Engineer: A lone tryptophan sits among the strands and helices of this site, on the DNA polymerase ligase N-terminal domain-containing protein from Dactylosporangium. The binder is a nanobody, numbered sequentially along its chain.

The target is: MDDQGRATFVLHEHAKPRHHFDLRLEEDGVLRSWAVPRGLPDDPRHNRLAVAVPDHDLEHLTYTDADKSIADIGWWQEVDRNDKRIVFTLHGRGAPRTYALIRTDSDWLLHLMKA

The starting nanobody is: QVQLVESGGGLVQAGGSLRLSCAASGRTDNILFTGWFRQAPGKEREIVGAIRGSRGSAYYADSVRGRVTISRDYAQNTVYLQMNSLKPEDTAVYYCAAMSLDYVGNLGTVSGYGYWGQGTQVTVSS

Folding the sequences together gives this model.
């Protein structure tokens, strides 16, 4: 079966335990997830911390409640990948933006690529 | 932005089968889910099931689980609802609905979907 569907992403915004964001990328039947306490970077000069967290089931994509909302949602596309980085474009509600998730010793960095 | 048109409704005897179609047009590449809902006379509109826009996986309400199948033709932007072992209580107007990027809510609720078709009548005689 030719599934021509695109992979989804969601940026969840949480009020608890502290205000933060979770970036979730659909891959291999799950939502690969990173906590991004300060959200996605707006500036290529300033990276943001990303902390890998457990995968979520796909049903979580649109989940909301009193403490969790959807800051952005749409499709993602892998641009490049190796064992230390994932470069990807998010096609959300605004203009597409390309990011890199870069593995460090204990966590990841989230970097906005120049246009 | 998204237009939906249902078809395939009609009269069928109990125990029979029917396949409904939902043809989508407009900004169909923004659709996250296509849902099927139904409204029996005097009842509230309720979910039957939904299918992901990017994959073939589907959700089904408990009341119809095992009797319905939702599938998708990506080339024709059409979602199908195959209903088997139909019962008189399945008599309802069936609606196709779309959850799009611009309005996202909970999967199983009417309020989660921003775009709706006009509905197609299914009547199951005993």
């Amino acid at each position: 079966m030719d599934d021509q569907g695109r992979a989804t992403f969601v940026l969840h915004e949480h009020a608890k335990p502290r205000h933060h964001f979770d970036l979730r990328l659909e891959e291999d039947g799950v939502l690969r997830s990173w906590a991004v306490p300060r959200g996605l970077p707006d500036d290529p000069r300033h990276n943001r911390l990303a902390v890998a967290v457990p995968d979520h089931d796909l049903e979580h994509l649109t989940y909301t409640d009193a403490d969790k909302s959807i800051a952005d949602i749409g499709w993602w596309q892998e641009v490049d990948r190796n064992d230390k980085r994932i470069v990807f474009t998010l096609h959300g509600r605004g203009a597409p933006r390309t990011y890199a998730l870069i593995r460090t010793d204990s966590d990841w960095l989230l970097h906005l690529m120049k246009a | 932005q998204v237009q939906l048109v249902e078809s395939g409704g009609g009269l069928v005897q109990a125990g029979g089968s029917l396949r409904l179609s939902c043809a989508a047009s407009g900004r169909t590449d923004n659709i996250l889910f296509t849902g099927w809902f139904r409204q029996a006379p005097g009842k509230e509109r309720e979910i039957v099931g939904a299918i992901r826009g990017s994959r073939g996986s589907a959700y089904y309400a408990d009341s119809v689980r095992g009797r319905v199948t939702i599938s998708r033709d990506y080339a024709q932007n059409t979602v199908y609802l195959q209903m088997n072992s139909l019962k008189p209580e399945d008599t309802a107007v069936y609606y196709c609905a779309a959850m799009s990027l611009d309005y996202v809510g909970n999967l199983g609720t009417v309020s989660g979907y921003g775009y709706w078709g006009q509905g197609t009548q299914v009547t199951v005689s005993s």

How do they meet?

Analyst: Structures and binding changes here all come from computation, with nothing measured at the bench. The nanobody's L32 lies against the target's I73 and that tryptophan, W75. Its F33, M99 and V104 gather around target T62, while D29 and S54 hydrogen-bond to target R6. Each replacement is made in the nanobody, on the best design so far, which is the template.

Engineer: How would you characterise the effect of S57Y on binding?

Analyst: Predicted binding improves greatly. The serine in CDR2 has no steady partner, whereas the tyrosine reaches the target's helical L58, plausibly covering exposed hydrophobic surface. Some contacts with target I73 and W75 fade, but CDR3 settles against target Y63 and E59. This variant becomes the template.

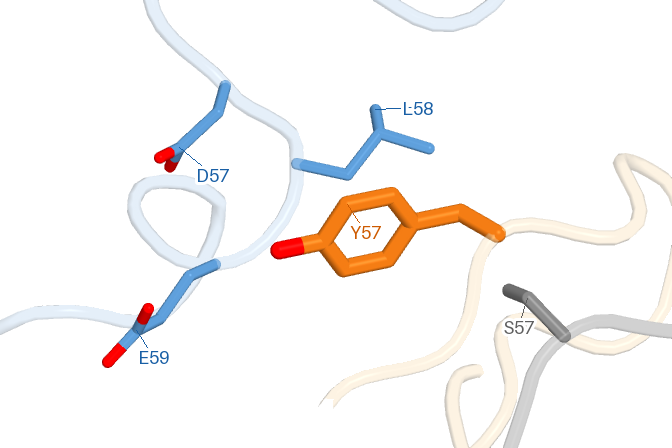
S57Y near target D57, L58 and E59, with the old side chain gray, the new one orange and target residues blue. Each close-up shows one of several predicted models, with close polar atoms joined by dashes; the description keeps to bonds found in a majority of the models.

Engineer: Does N106K compromise recognition of the target?

Analyst: Yes, severely, in the prediction. This CDR3 asparagine rests against target Y63 and hydrogen-bonds to the backbone of T64. With lysine, the nanobody has no reliable placement, suggesting that a long, charged chain cannot substitute for the compact amide.

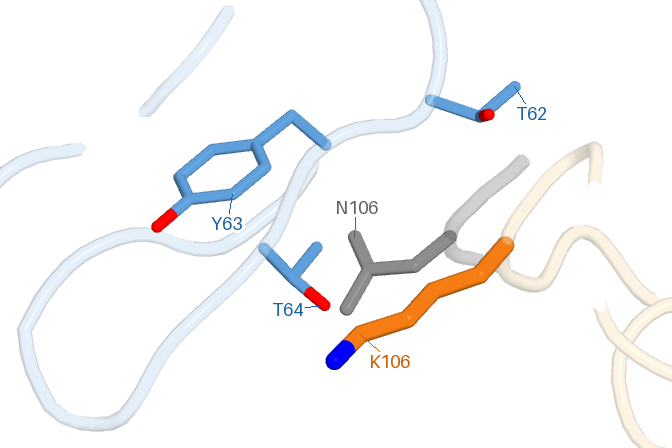
N106K beside target T62, Y63 and T64.

Engineer: Which way does D29Q shift affinity?

Analyst: Downward; predicted affinity drops. In CDR1, D29 hydrogen-bonds through its backbone to target R6. Glutamine only grazes R6 and W75, and neighbouring N30 loses its own bond to R6. A negative charge may help hold this loop near the arginine.

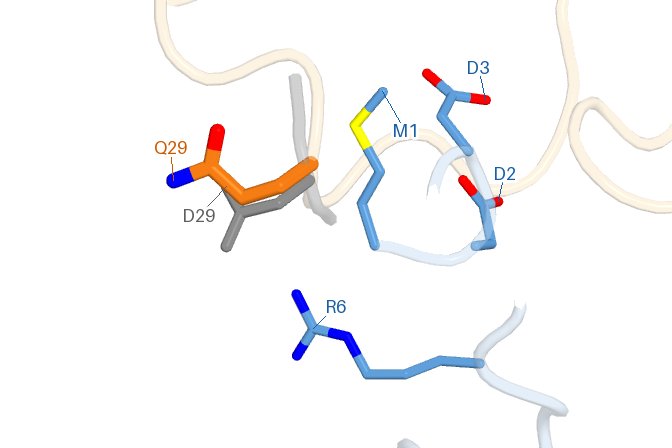
D29Q beside target D2, D3 and R6.

Engineer: Would the S54G variant outcompete the template?

Analyst: No, it is expected to lose by a wide margin. The CDR2 serine hydrogen-bonds to the backbone of target R6, while glycine merely brushes the stretch from D3 to R6. The nanobody's R52 also leaves target L58. Losing the hydroxyl and adding flexibility probably loosens the loop.

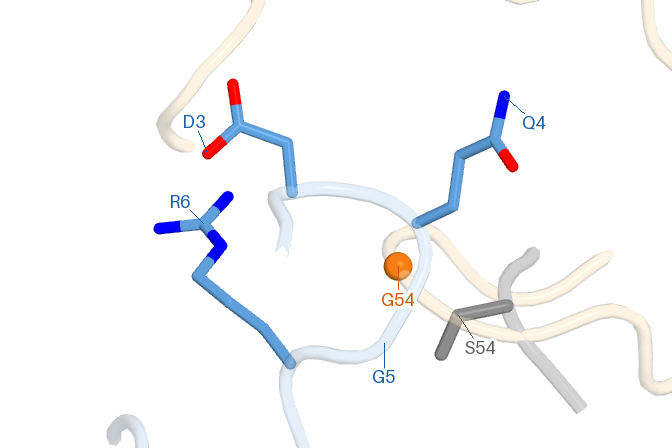
S54G beside target D3, Q4, G5 and R6.

Engineer: Would D29K be a step backward?

Analyst: Yes, modelled binding worsens sharply. Lysine keeps the backbone bond to target R6 and even forms a salt bridge with D3, but the nanobody's N30 lets go of R6 and its L101 leaves target G74. A positive charge beside the arginine may cost more than the new bridge returns.

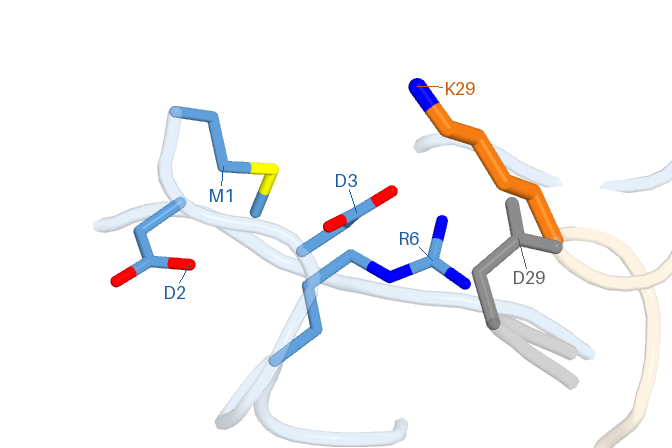
D29K beside target D2, D3 and R6.

Engineer: What does G108R do to binding?

Analyst: Binding is predicted to improve. The CDR3 glycine makes no lasting contact, but arginine lies along the target's helical E59 and forms a salt bridge with it. That charge pairing seems to outweigh the loss of N30's bond to target R6. G108R joins S57Y in the template.

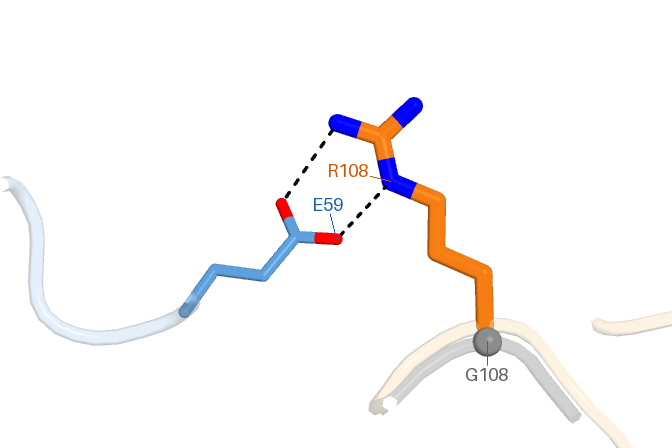
G108R beside target E59.

Engineer: Does R52L/M99Q compromise recognition?

Analyst: No, predicted recognition is about the same. In CDR2, leucine keeps R52's contact with target L58 but gives up its salt bridge to E26. In CDR3, glutamine retains methionine's contact with target T62 and adds a hydrogen bond. Gains and losses may cancel, though this pair alone cannot separate them. The template stays.

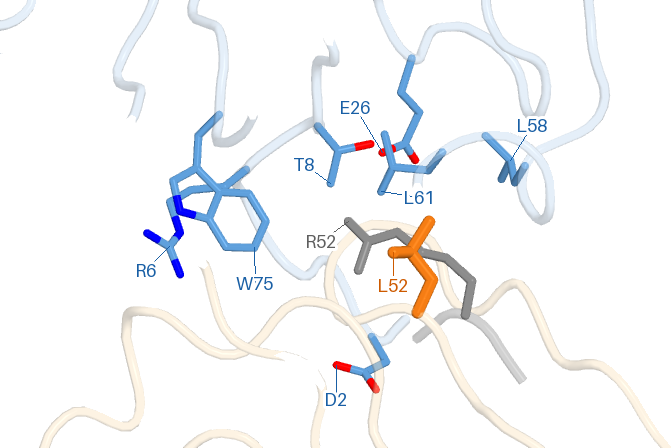
R52L, from the paired variant, near target T8, E26 and L58.

Engineer: In which direction does F33P move affinity?

Analyst: Steeply downward, by the prediction. The CDR1 phenylalanine leans on the target's helical L61, and with proline no dependable pose emerges. Proline removes the aromatic surface and constrains the backbone, and either could be responsible.

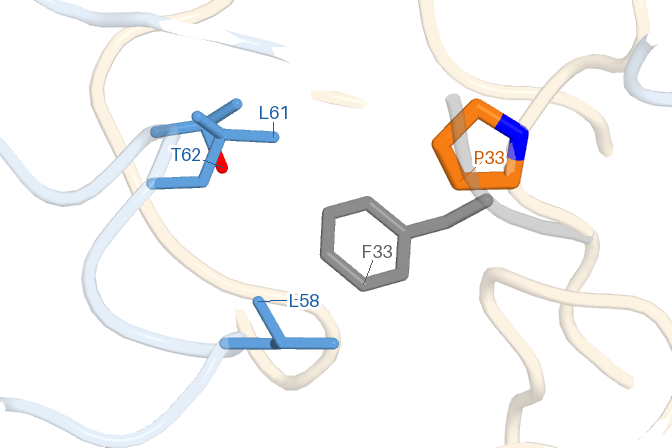
F33P, laid onto the template's pose, near target L58, L61 and T62.

Engineer: Would N106E/R108N outcompete the template?

Analyst: No, it is predicted to fall far behind. The template uses N106 to hold target Y63 and T64, and R108 to pair with E59. With both replaced, the complex has no credible arrangement. Removing a positive charge and adding a negative one near E59 could be unfavourable, but neither replacement can take the blame alone.

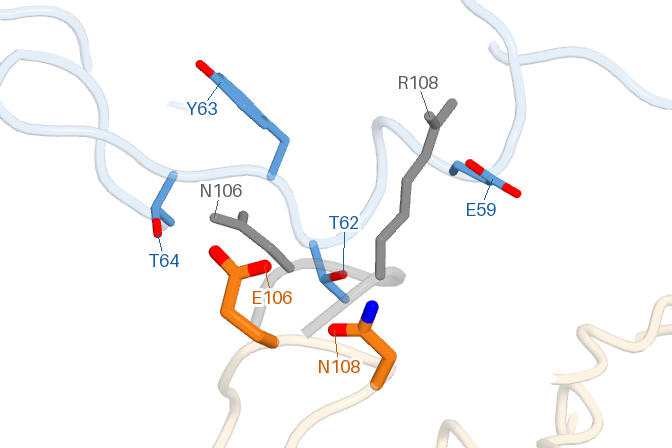
N106E/R108N beside target E59, T62, Y63 and T64.

Engineer: Is R52L by itself a step backward?

Analyst: Yes, computed binding worsens. The salt bridge to target E26 disappears, the pose shifts, and leucine touches T8 instead of L58. The nanobody's F33 and M99 lose their respective contacts with target L61 and T62. The arginine appears to help set the orientation, and the earlier tie suggests that M99Q offsets its loss.

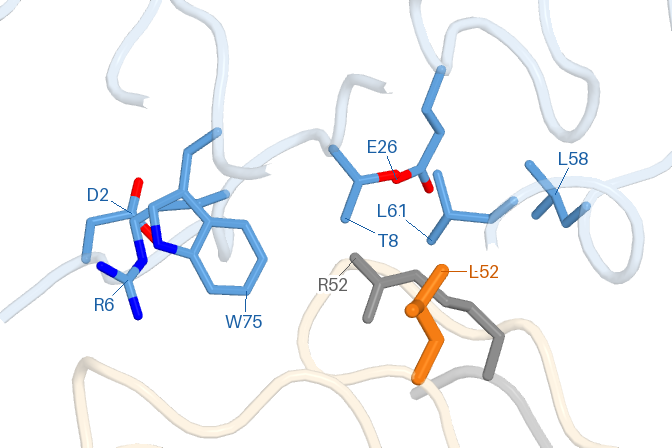
R52L near target T8, E26 and L58.

Engineer: How would you describe the effect of L32S?

Analyst: Predicted binding suffers badly. The CDR1 leucine sits against target W75, whereas serine only skims L61. In CDR3, N106 and R108 also lose their hold on target Y63, T64 and E59. The leucine's hydrophobic contact may therefore steady the whole interface.

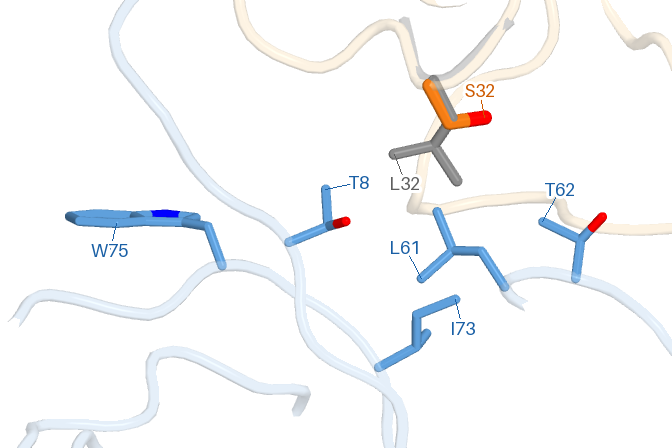
L32S near target L61, I73 and W75.

Engineer: Does D29E impair recognition?

Analyst: No, modelled recognition is essentially unaffected, and the template stays. In this template, D29 makes both a backbone hydrogen bond and a salt bridge with target R6. Glutamate simply rests against R6, so those particular bonds seem dispensable. Given the glutamine and lysine results, the negative charge may be what matters.

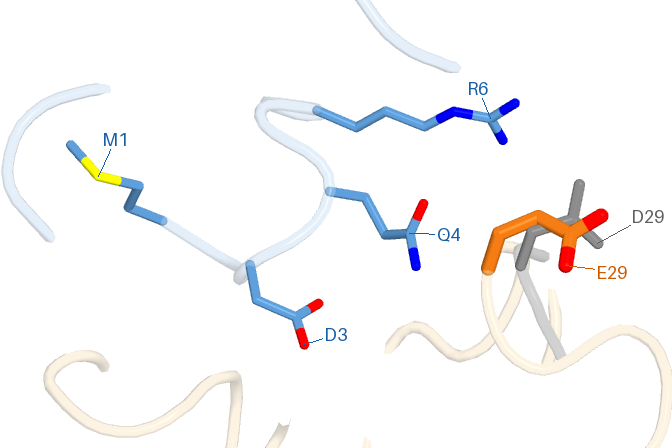
D29E beside target D3, Q4 and R6.

Engineer: Which way does L32Y push affinity?

Analyst: Far downward, the prediction indicates. Leucine's contact with target W75 gives way to a complex with no trustworthy pose. Tyrosine may be too bulky or too polar here, although no contacts are available to confirm that.

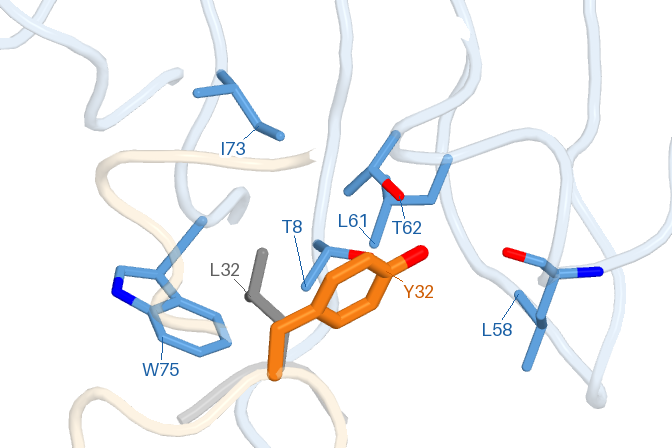
L32Y, laid onto the template's pose, near target L61, I73 and W75.

Engineer: Would L32G beat the template?

Analyst: No, it is expected to lose heavily. Glycine leaves no side chain to meet target W75, and again the placement is uncertain. With smaller and larger residues both faring poorly, this spot seems to need leucine's size and hydrophobicity.

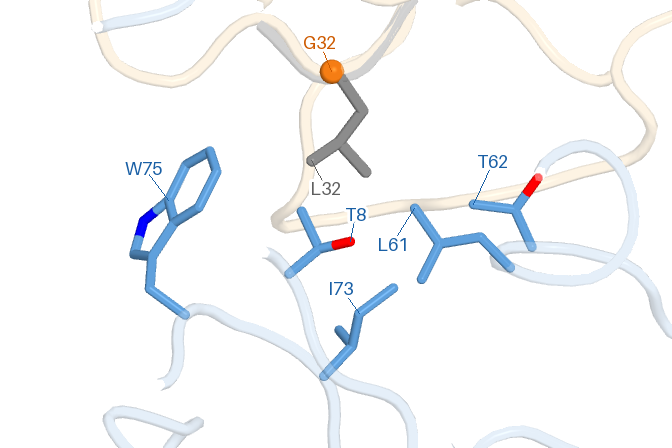
L32G, laid onto the template's pose, near target L61, I73 and W75.

Engineer: Would R55K/M99Q set the binder back?

Analyst: No, it is a predicted step forward. In CDR2, R55 touches the target's G29, while lysine only just reaches D3. Glutamine at 99 again adds a hydrogen bond to target T62, and the nanobody's F33 gains contact with that threonine too. The bond is an appealing explanation, but neither replacement appears alone, so credit stays with the pair. Both enter the template.

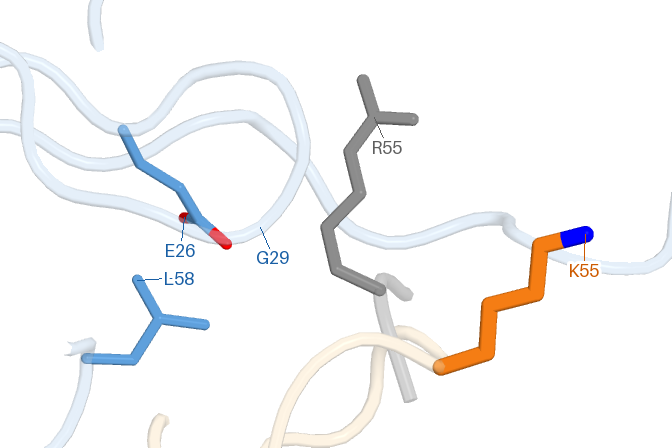
R55K, from the paired variant, near target E26, G29 and L58.

Engineer: What is the effect of V104H on binding?

Analyst: Predicted binding is practically unaltered. The CDR3 valine touches target T62, and histidine keeps that contact while extending to I70 and I73. The broader contact brings no clear gain, perhaps because a polar ring is an imperfect partner for isoleucines. Valine stays.

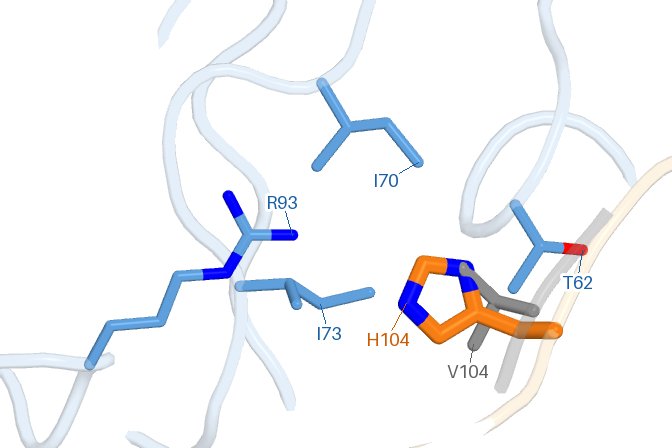
V104H beside target T62, I70 and I73.

Engineer: Which design comes out best overall?

Analyst: The one carrying R55K/S57Y/M99Q/G108R. Its predicted binding is far better than that of the starting nanobody, and its modelled interface is confident.

Its sequence is: QVQLVESGGGLVQAGGSLRLSCAASGRTDNILFTGWFRQAPGKEREIVGAIRGSKGYAYYADSVRGRVTISRDYAQNTVYLQMNSLKPEDTAVYYCAAQSLDYVGNLRTVSGYGYWGQGTQVTVSS

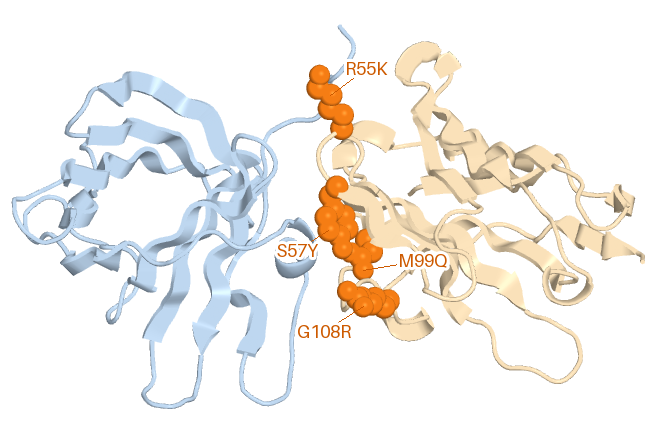
The whole final complex, with the target pale blue, the nanobody pale orange and side chains that differ from the start as orange spheres.

Engineer: So what does this target want from a binder?

Analyst: The predictions favour thorough coverage of the helical patch formed by target L58, E59, L61 and T62. On the nanobody, that means an aromatic Y57 against L58, a positive R108 against E59, and F33 over L61 and T62. Q99 offers T62 a hydrogen bond, though its benefit is only inferred from pairs. Just beyond the helix, the compact amide of N106 suits target Y63 and the T64 backbone.

Elsewhere, the predictions favour a positive R52 for target E26, a small hydrogen-bonding S54 by the N-terminal loop, and an acidic residue at nanobody position 29 near target R6. In the final model, L101 covers target I73 and W75. Leucine remains the preferred residue at 32, even though it is not among that model's main contacts.

They argue against shrinking or enlarging L32, proline at 33, glycine at 54, lysine at 29 or 106, and removing R52's charge on its own. An added contact is not enough in itself: K29 gains a salt bridge and H104 touches more of the target, yet neither improves predicted binding.